# Reshaping a nanobody against a Fido domain protein

The target, a Fido domain-containing protein from Nitrosotalea: MPINHTMYKKVEAMQIRYLEKSLVIELNKKIIVEWNERHPELPEYISESGSGLDEVLSIVEKTGNDEVDHKDKIIVKAAHLLGGIPWAQSFSGANKRTAILSTTIFLRRNGLSIKFPPEEQRELRQLLFKIQEERGGLQTEIIDRLILYIRKNTKPL

The starting binder, a nanobody: QVQLVESGGGLVQTGGSLRLSCAASGRTFLLFGSGWFRQAPGKEREFVSSINWYTEEIFYANSVKGRFTISRDNAKNTVYLQMNSLKAEDTAVYYCAAAKRFLADYLDENGFDYWGQGTQVTVSS

Numbering runs sequentially along each chain, without an antibody numbering scheme. All structures and binding effects here come from computation rather than measurement.

The site is largely helical. The binder's CDR1 loop lies against target Lys29, Lys30, Val33 and Glu37, while CDR2 reaches from Leu23 across to Arg108 and Arg109. CDR3 meets the nonpolar patch around Leu101 and Ile105. Each mutant is compared with its parent, the best design so far, and substitutions are always in the binder.

## Leu30→Thr

Leu30→Thr pushes predicted binding downward. In CDR1, leucine rests against target Val33, whereas threonine only grazes Lys30, Val33 and Glu37. The shorter, more polar side chain probably covers the valine less well.

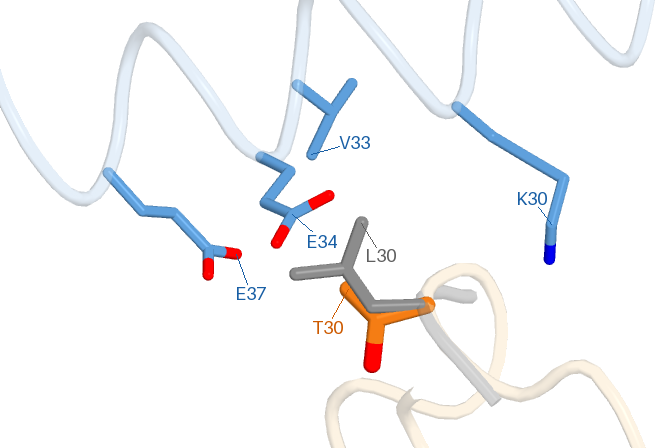
Leu30→Thr beside Lys30, Val33, Glu34 and Glu37, with the old side chain gray, the new one orange and target residues blue. In every panel, a dashed line is a polar contact in that particular model; some don't hold up in repeat predictions, and the text doesn't count them.

## Thr55→Glu and Glu57→Tyr

Predicted binding by the Thr55→Glu, Glu57→Tyr mutant trails the parent's badly. In the parent's CDR2, Thr55 sits against target Ile105 and Arg108, and Glu57 forms a salt bridge with Arg108. The mutant cannot be placed reliably, but losing that bridge and putting a charge beside isoleucine are both plausible costs.

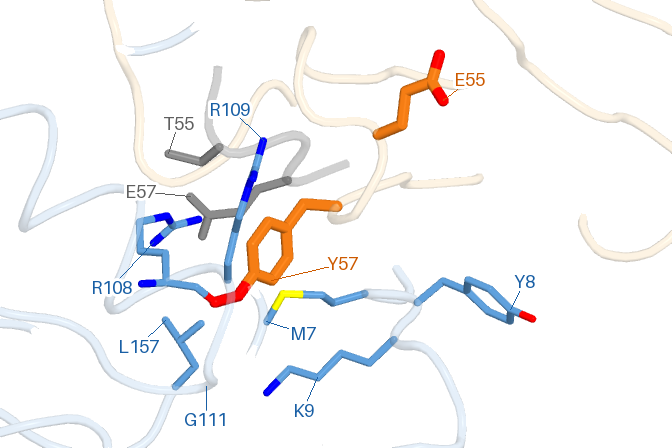
Thr55→Glu and Glu57→Tyr near target Met7, Tyr8, Arg108 and Arg109.

## Gly33→Ala

Gly33→Ala makes the nanobody bind about the same in the model. Neither residue at this CDR1 position keeps steady contact with the target. Binder Tyr54 loses its hydrogen bond to target Lys30, apparently at little cost. The parent stays.

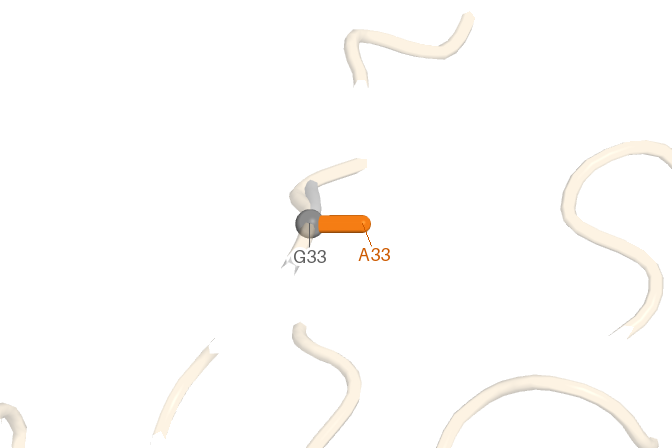
Gly33→Ala, with no target residue close enough to draw.

## Tyr54→Trp and Glu57→Phe

With Tyr54→Trp and Glu57→Phe, predicted affinity falls sharply. The parent's Tyr54, in CDR2, nestles among target Leu23, Glu26, Leu27, Lys30 and Ile105, hydrogen bonding to Glu26 and Lys30. Tryptophan is bulkier and lacks its hydroxyl, while phenylalanine cannot form a salt bridge with Arg108. Either could matter, and the mutant's position is too uncertain to tell.

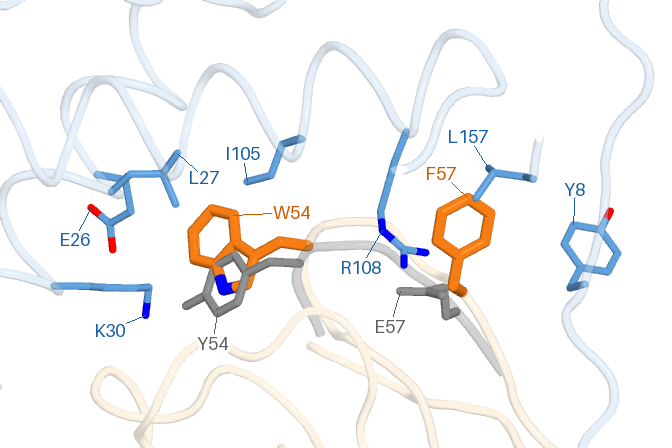
Tyr54→Trp and Glu57→Phe near target Glu26, Lys30, Ile105 and Arg108.

## Leu30→Ala and Phe32→Pro

The computed verdict on Leu30→Ala with Phe32→Pro is much weaker binding. In CDR1, Ala30 gives up target Val33 and just brushes Glu26, while Pro32 keeps Lys30 but loses Leu101.

The binder shifts, picking up contacts with target Thr6 and Met7. However, the backbone hydrogen bonds linking binder Phe29 and Leu31 to target Lys30 disappear, as does Tyr54's bond to Glu26. Smaller side chains and proline's restricted backbone may together unseat the loop.

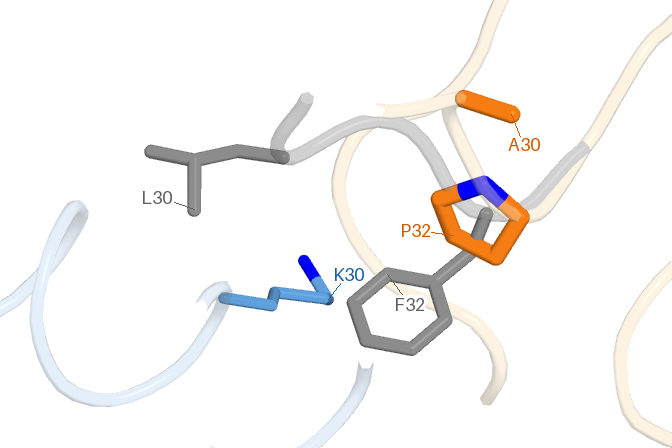
Leu30→Ala and Phe32→Pro near target Lys30, with the old binder laid onto the new pose.

## Phe29→Tyr and Leu30→Tyr

With Phe29→Tyr and Leu30→Tyr, predicted binding goes down. Phe29 lies against target Lys29 and Lys30, with a backbone hydrogen bond to the latter. Tyr29 trades these for Val33, and Tyr30 moves from Val33 to Glu37. The larger side chains seem to displace this part of CDR1 along the helix.

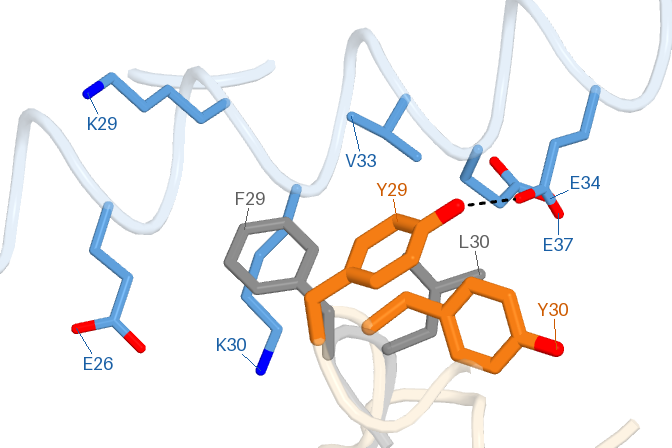
Phe29→Tyr and Leu30→Tyr near target Lys29, Lys30, Val33 and Glu37.

## Thr55→Tyr

Thr55→Tyr drives predicted binding far downward. Threonine fits against target Ile105 and Arg108, but the mutant finds no convincing placement. There may simply be too little room for a ring, which could also apply to the earlier glutamate.

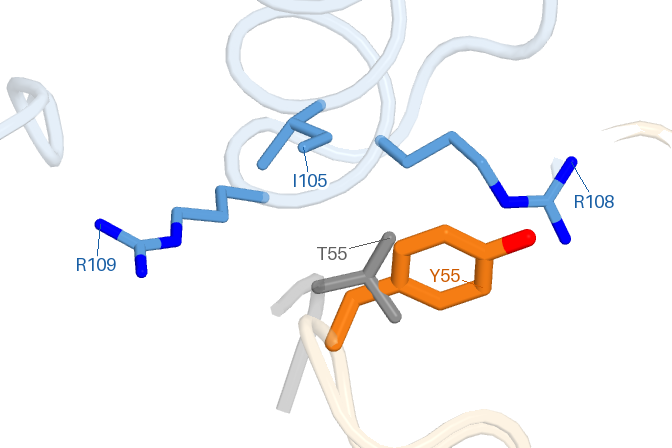
Thr55→Tyr near target Ile105, Arg108 and Arg109.

## Asn110→Ser

Modelled binding by the Asn110→Ser mutant surpasses the parent's. Neither side chain at this CDR3 position touches the target consistently, so contacts do not explain the gain. An effect on loop shape is possible. This mutant becomes the parent.

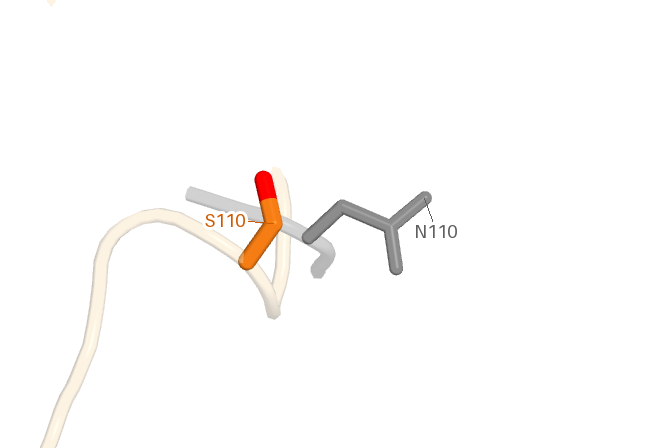
Asn110→Ser, with no target residue within drawing range.

## Tyr54→Ile

Tyr54→Ile is predicted to make the nanobody bind far worse. Tyrosine combines broad packing around target Leu23, Leu27 and Ile105 with hydrogen bonds to Glu26 and, through backbone, Arg109. The isoleucine mutant has no dependable bound arrangement. Together with the tryptophan mutant, this suggests that the pocket needs tyrosine's shape and hydroxyl as well as a nonpolar surface.

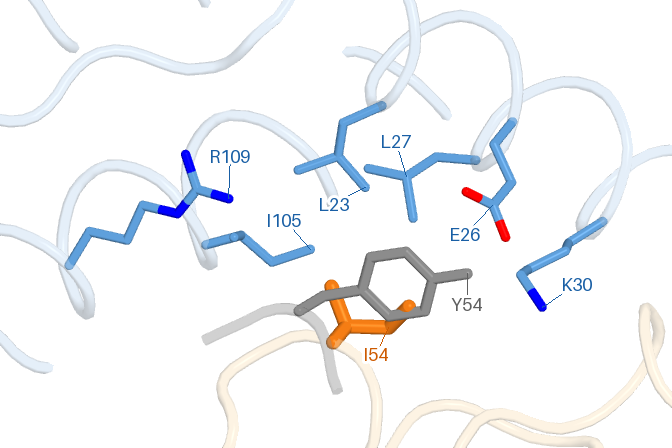
Tyr54→Ile among target Leu23, Glu26, Leu27, Lys30, Ile105 and Arg109.

## Phe102→Leu

For the Phe102→Leu mutant, expected affinity falls steeply. The CDR3 phenylalanine covers target Leu101, Thr104 and Ile105, while leucine no longer reaches Thr104. Both are hydrophobic, so the ring's broad, flat face is probably what suits this patch.

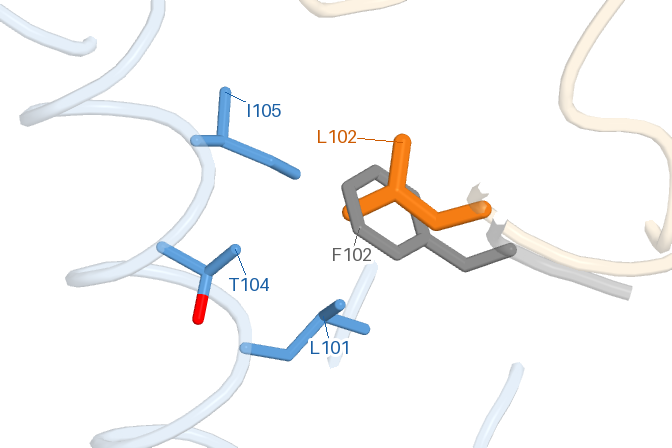
Phe102→Leu against target Leu101, Thr104 and Ile105.

## Leu30→Ile and Leu107→Trp

Leu30→Ile with Leu107→Trp worsens binding in the model. Leu30 now rests on target Lys30 and Val33, which isoleucine only skims. In CDR3, Trp107 retains target Ile3 and adds His5, and binder Asn62 gains Asn4. Looser packing at position 30 may outweigh these additions, though the substitutions are not tested separately.

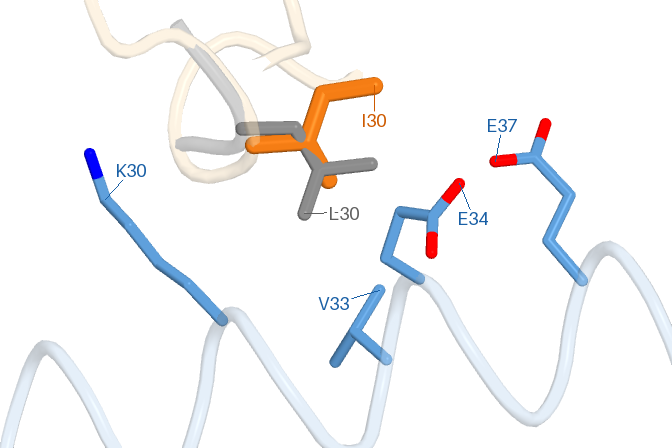
Leu30→Ile near target Lys30, Val33, Glu34 and Glu37.

## Phe32→Tyr, Glu56→Trp, Lys100→Arg and Leu103→Trp

With Phe32→Tyr, Glu56→Trp, Lys100→Arg and Leu103→Trp, predicted binding goes up. Tyr32 preserves the packing against target Lys30 and Leu101, and Arg100 in CDR3 preserves lysine's salt bridge with Glu37.

In CDR2, Glu56 touches target Tyr8 and pairs with Arg17, whereas Trp56 lies against Arg17 and Arg109. Aromatic rings often sit well on arginine's flat, charged end. In CDR3, Trp103 reaches target Thr104 and Phe116, where leucine has no lasting contact. The added packing may help, but no single substitution can take the credit. All four carry forward.

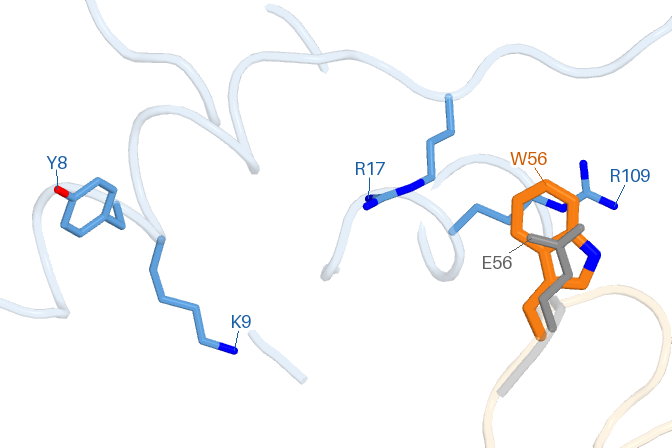
Glu56→Trp near target Tyr8, Lys9, Arg17 and Arg109.

## Tyr32→Phe and Arg100→Ala

Tyr32→Phe with Arg100→Ala lowers predicted binding. Either ring at position 32 meets target Lys30 and Leu101, but Ala100 loses the salt bridge with Glu37 and offers no replacement. That loss is the likelier cause, although tyrosine's hydroxyl goes at the same time.

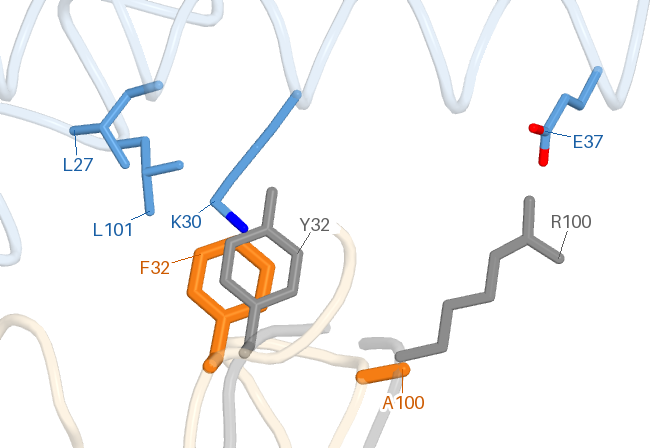
Tyr32→Phe and Arg100→Ala near target Leu27, Lys30, Glu37 and Leu101.

## Phe29→Glu

Computed binding by the Phe29→Glu mutant trails the parent's. Glutamate keeps the backbone hydrogen bond to target Lys30 but loses the packing against Lys29 and Lys30, and forms no salt bridge with either. New contacts elsewhere, with target Ile3, Thr6 and Tyr8, do not compensate. These lysines seem to serve better as hydrocarbon surfaces than as charge partners.

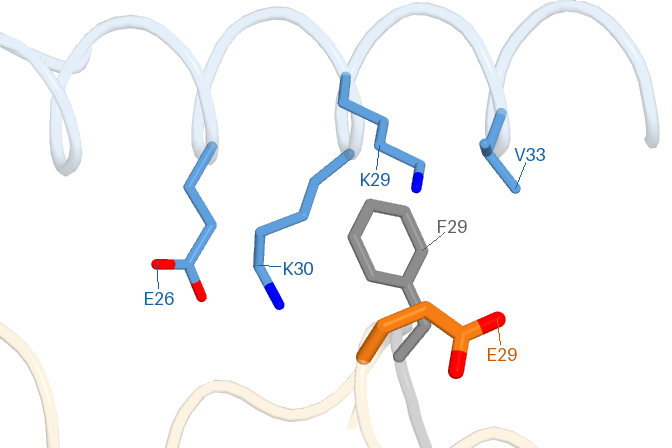
Phe29→Glu near target Glu26, Lys29, Lys30 and Val33.

## Arg27→Asn and Phe112→Tyr

Arg27→Asn with Phe112→Tyr makes the nanobody bind better in the model. Asn27 in CDR1 gives up arginine's salt bridge with target Glu37 and barely reaches it. Neither ring at CDR3 position 112 holds a contact.

Elsewhere, binder Phe29 gains target Val33, Phe47 gains Ile3, and Ile51 gains Tyr8. The binder may settle more closely, with Arg100 still pairing with Glu37, but which substitution helps is unresolved. Both carry forward.

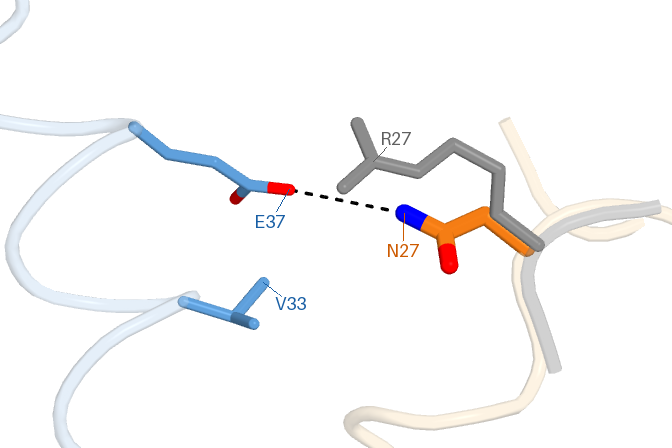
Arg27→Asn near target Val33 and Glu37.

## Leu30→Tyr

For the Leu30→Tyr mutant, predicted affinity falls a long way. Leucine by now fits against target Lys30, Val33 and Glu34, and tyrosine keeps only Val33. Since smaller and differently branched replacements also lose packing, leucine's particular shape appears to suit this spot.

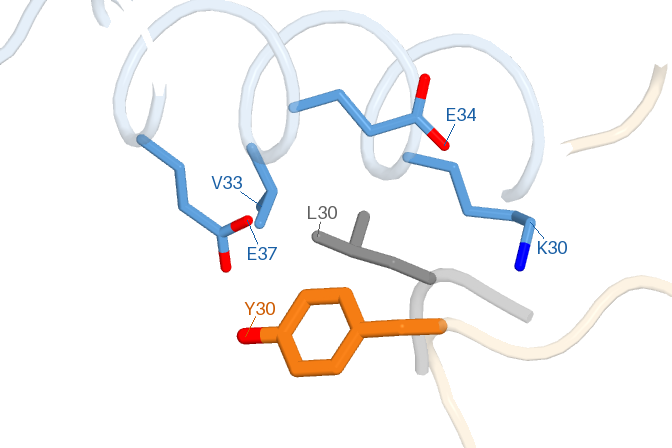
Leu30→Tyr near target Lys30, Val33, Glu34 and Glu37.

## The final design

The best design carries Arg27→Asn, Phe32→Tyr, Glu56→Trp, Lys100→Arg, Leu103→Trp, Asn110→Ser and Phe112→Tyr. It is predicted to bind far better than the starting nanobody, with a confidently modelled interface.

Its sequence: QVQLVESGGGLVQTGGSLRLSCAASGNTFLLYGSGWFRQAPGKEREFVSSINWYTWEIFYANSVKGRFTISRDNAKNTVYLQMNSLKAEDTAVYYCAAARRFWADYLDESGYDYWGQGTQVTVSS

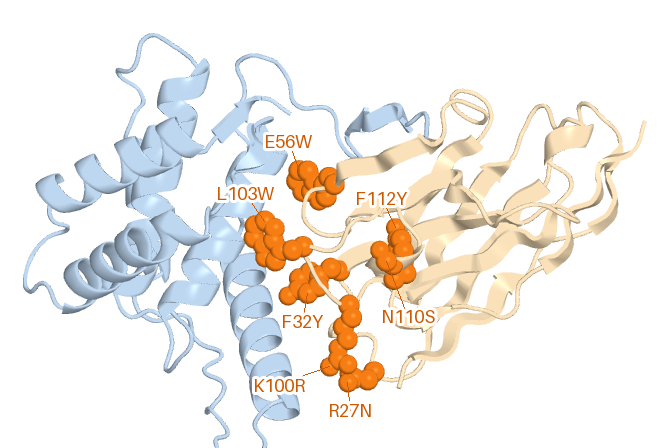
The final complex, with the target pale blue, the binder pale orange and side chains that differ from the start as orange spheres.

## What this target wants

Along the target helix bearing Lys30, the predictions favor binder Phe29, Leu30 and an aromatic residue at 32, with CDR1's backbone hydrogen bonds intact. They also favor tyrosine at 54 beside target Glu26, compact threonine at 55, and phenylalanine at 102 over target Leu101, Thr104 and Ile105.

The favored charge pairs are binder Glu57 with target Arg108 and binder Arg100 with target Glu37, while the bridges from positions 27 and 56 appear dispensable. Tryptophans at 56 and 103 extend the packing to target Arg109 and Phe116. Both charge pairs and tryptophans are judged only from combined substitutions. In the final model, binder Trp56, Ile58, Tyr60 and Asn62 also form backbone hydrogen bonds with target Tyr8, Thr6, Asn4 and Pro2, respectively, an arrangement worth preserving.

The predictions argue against replacing Leu30 or Tyr54, enlarging Thr55, shrinking Phe102, or swapping Phe29's ring for a negative charge. On this surface, even another hydrophobic side chain can fare poorly when its shape differs.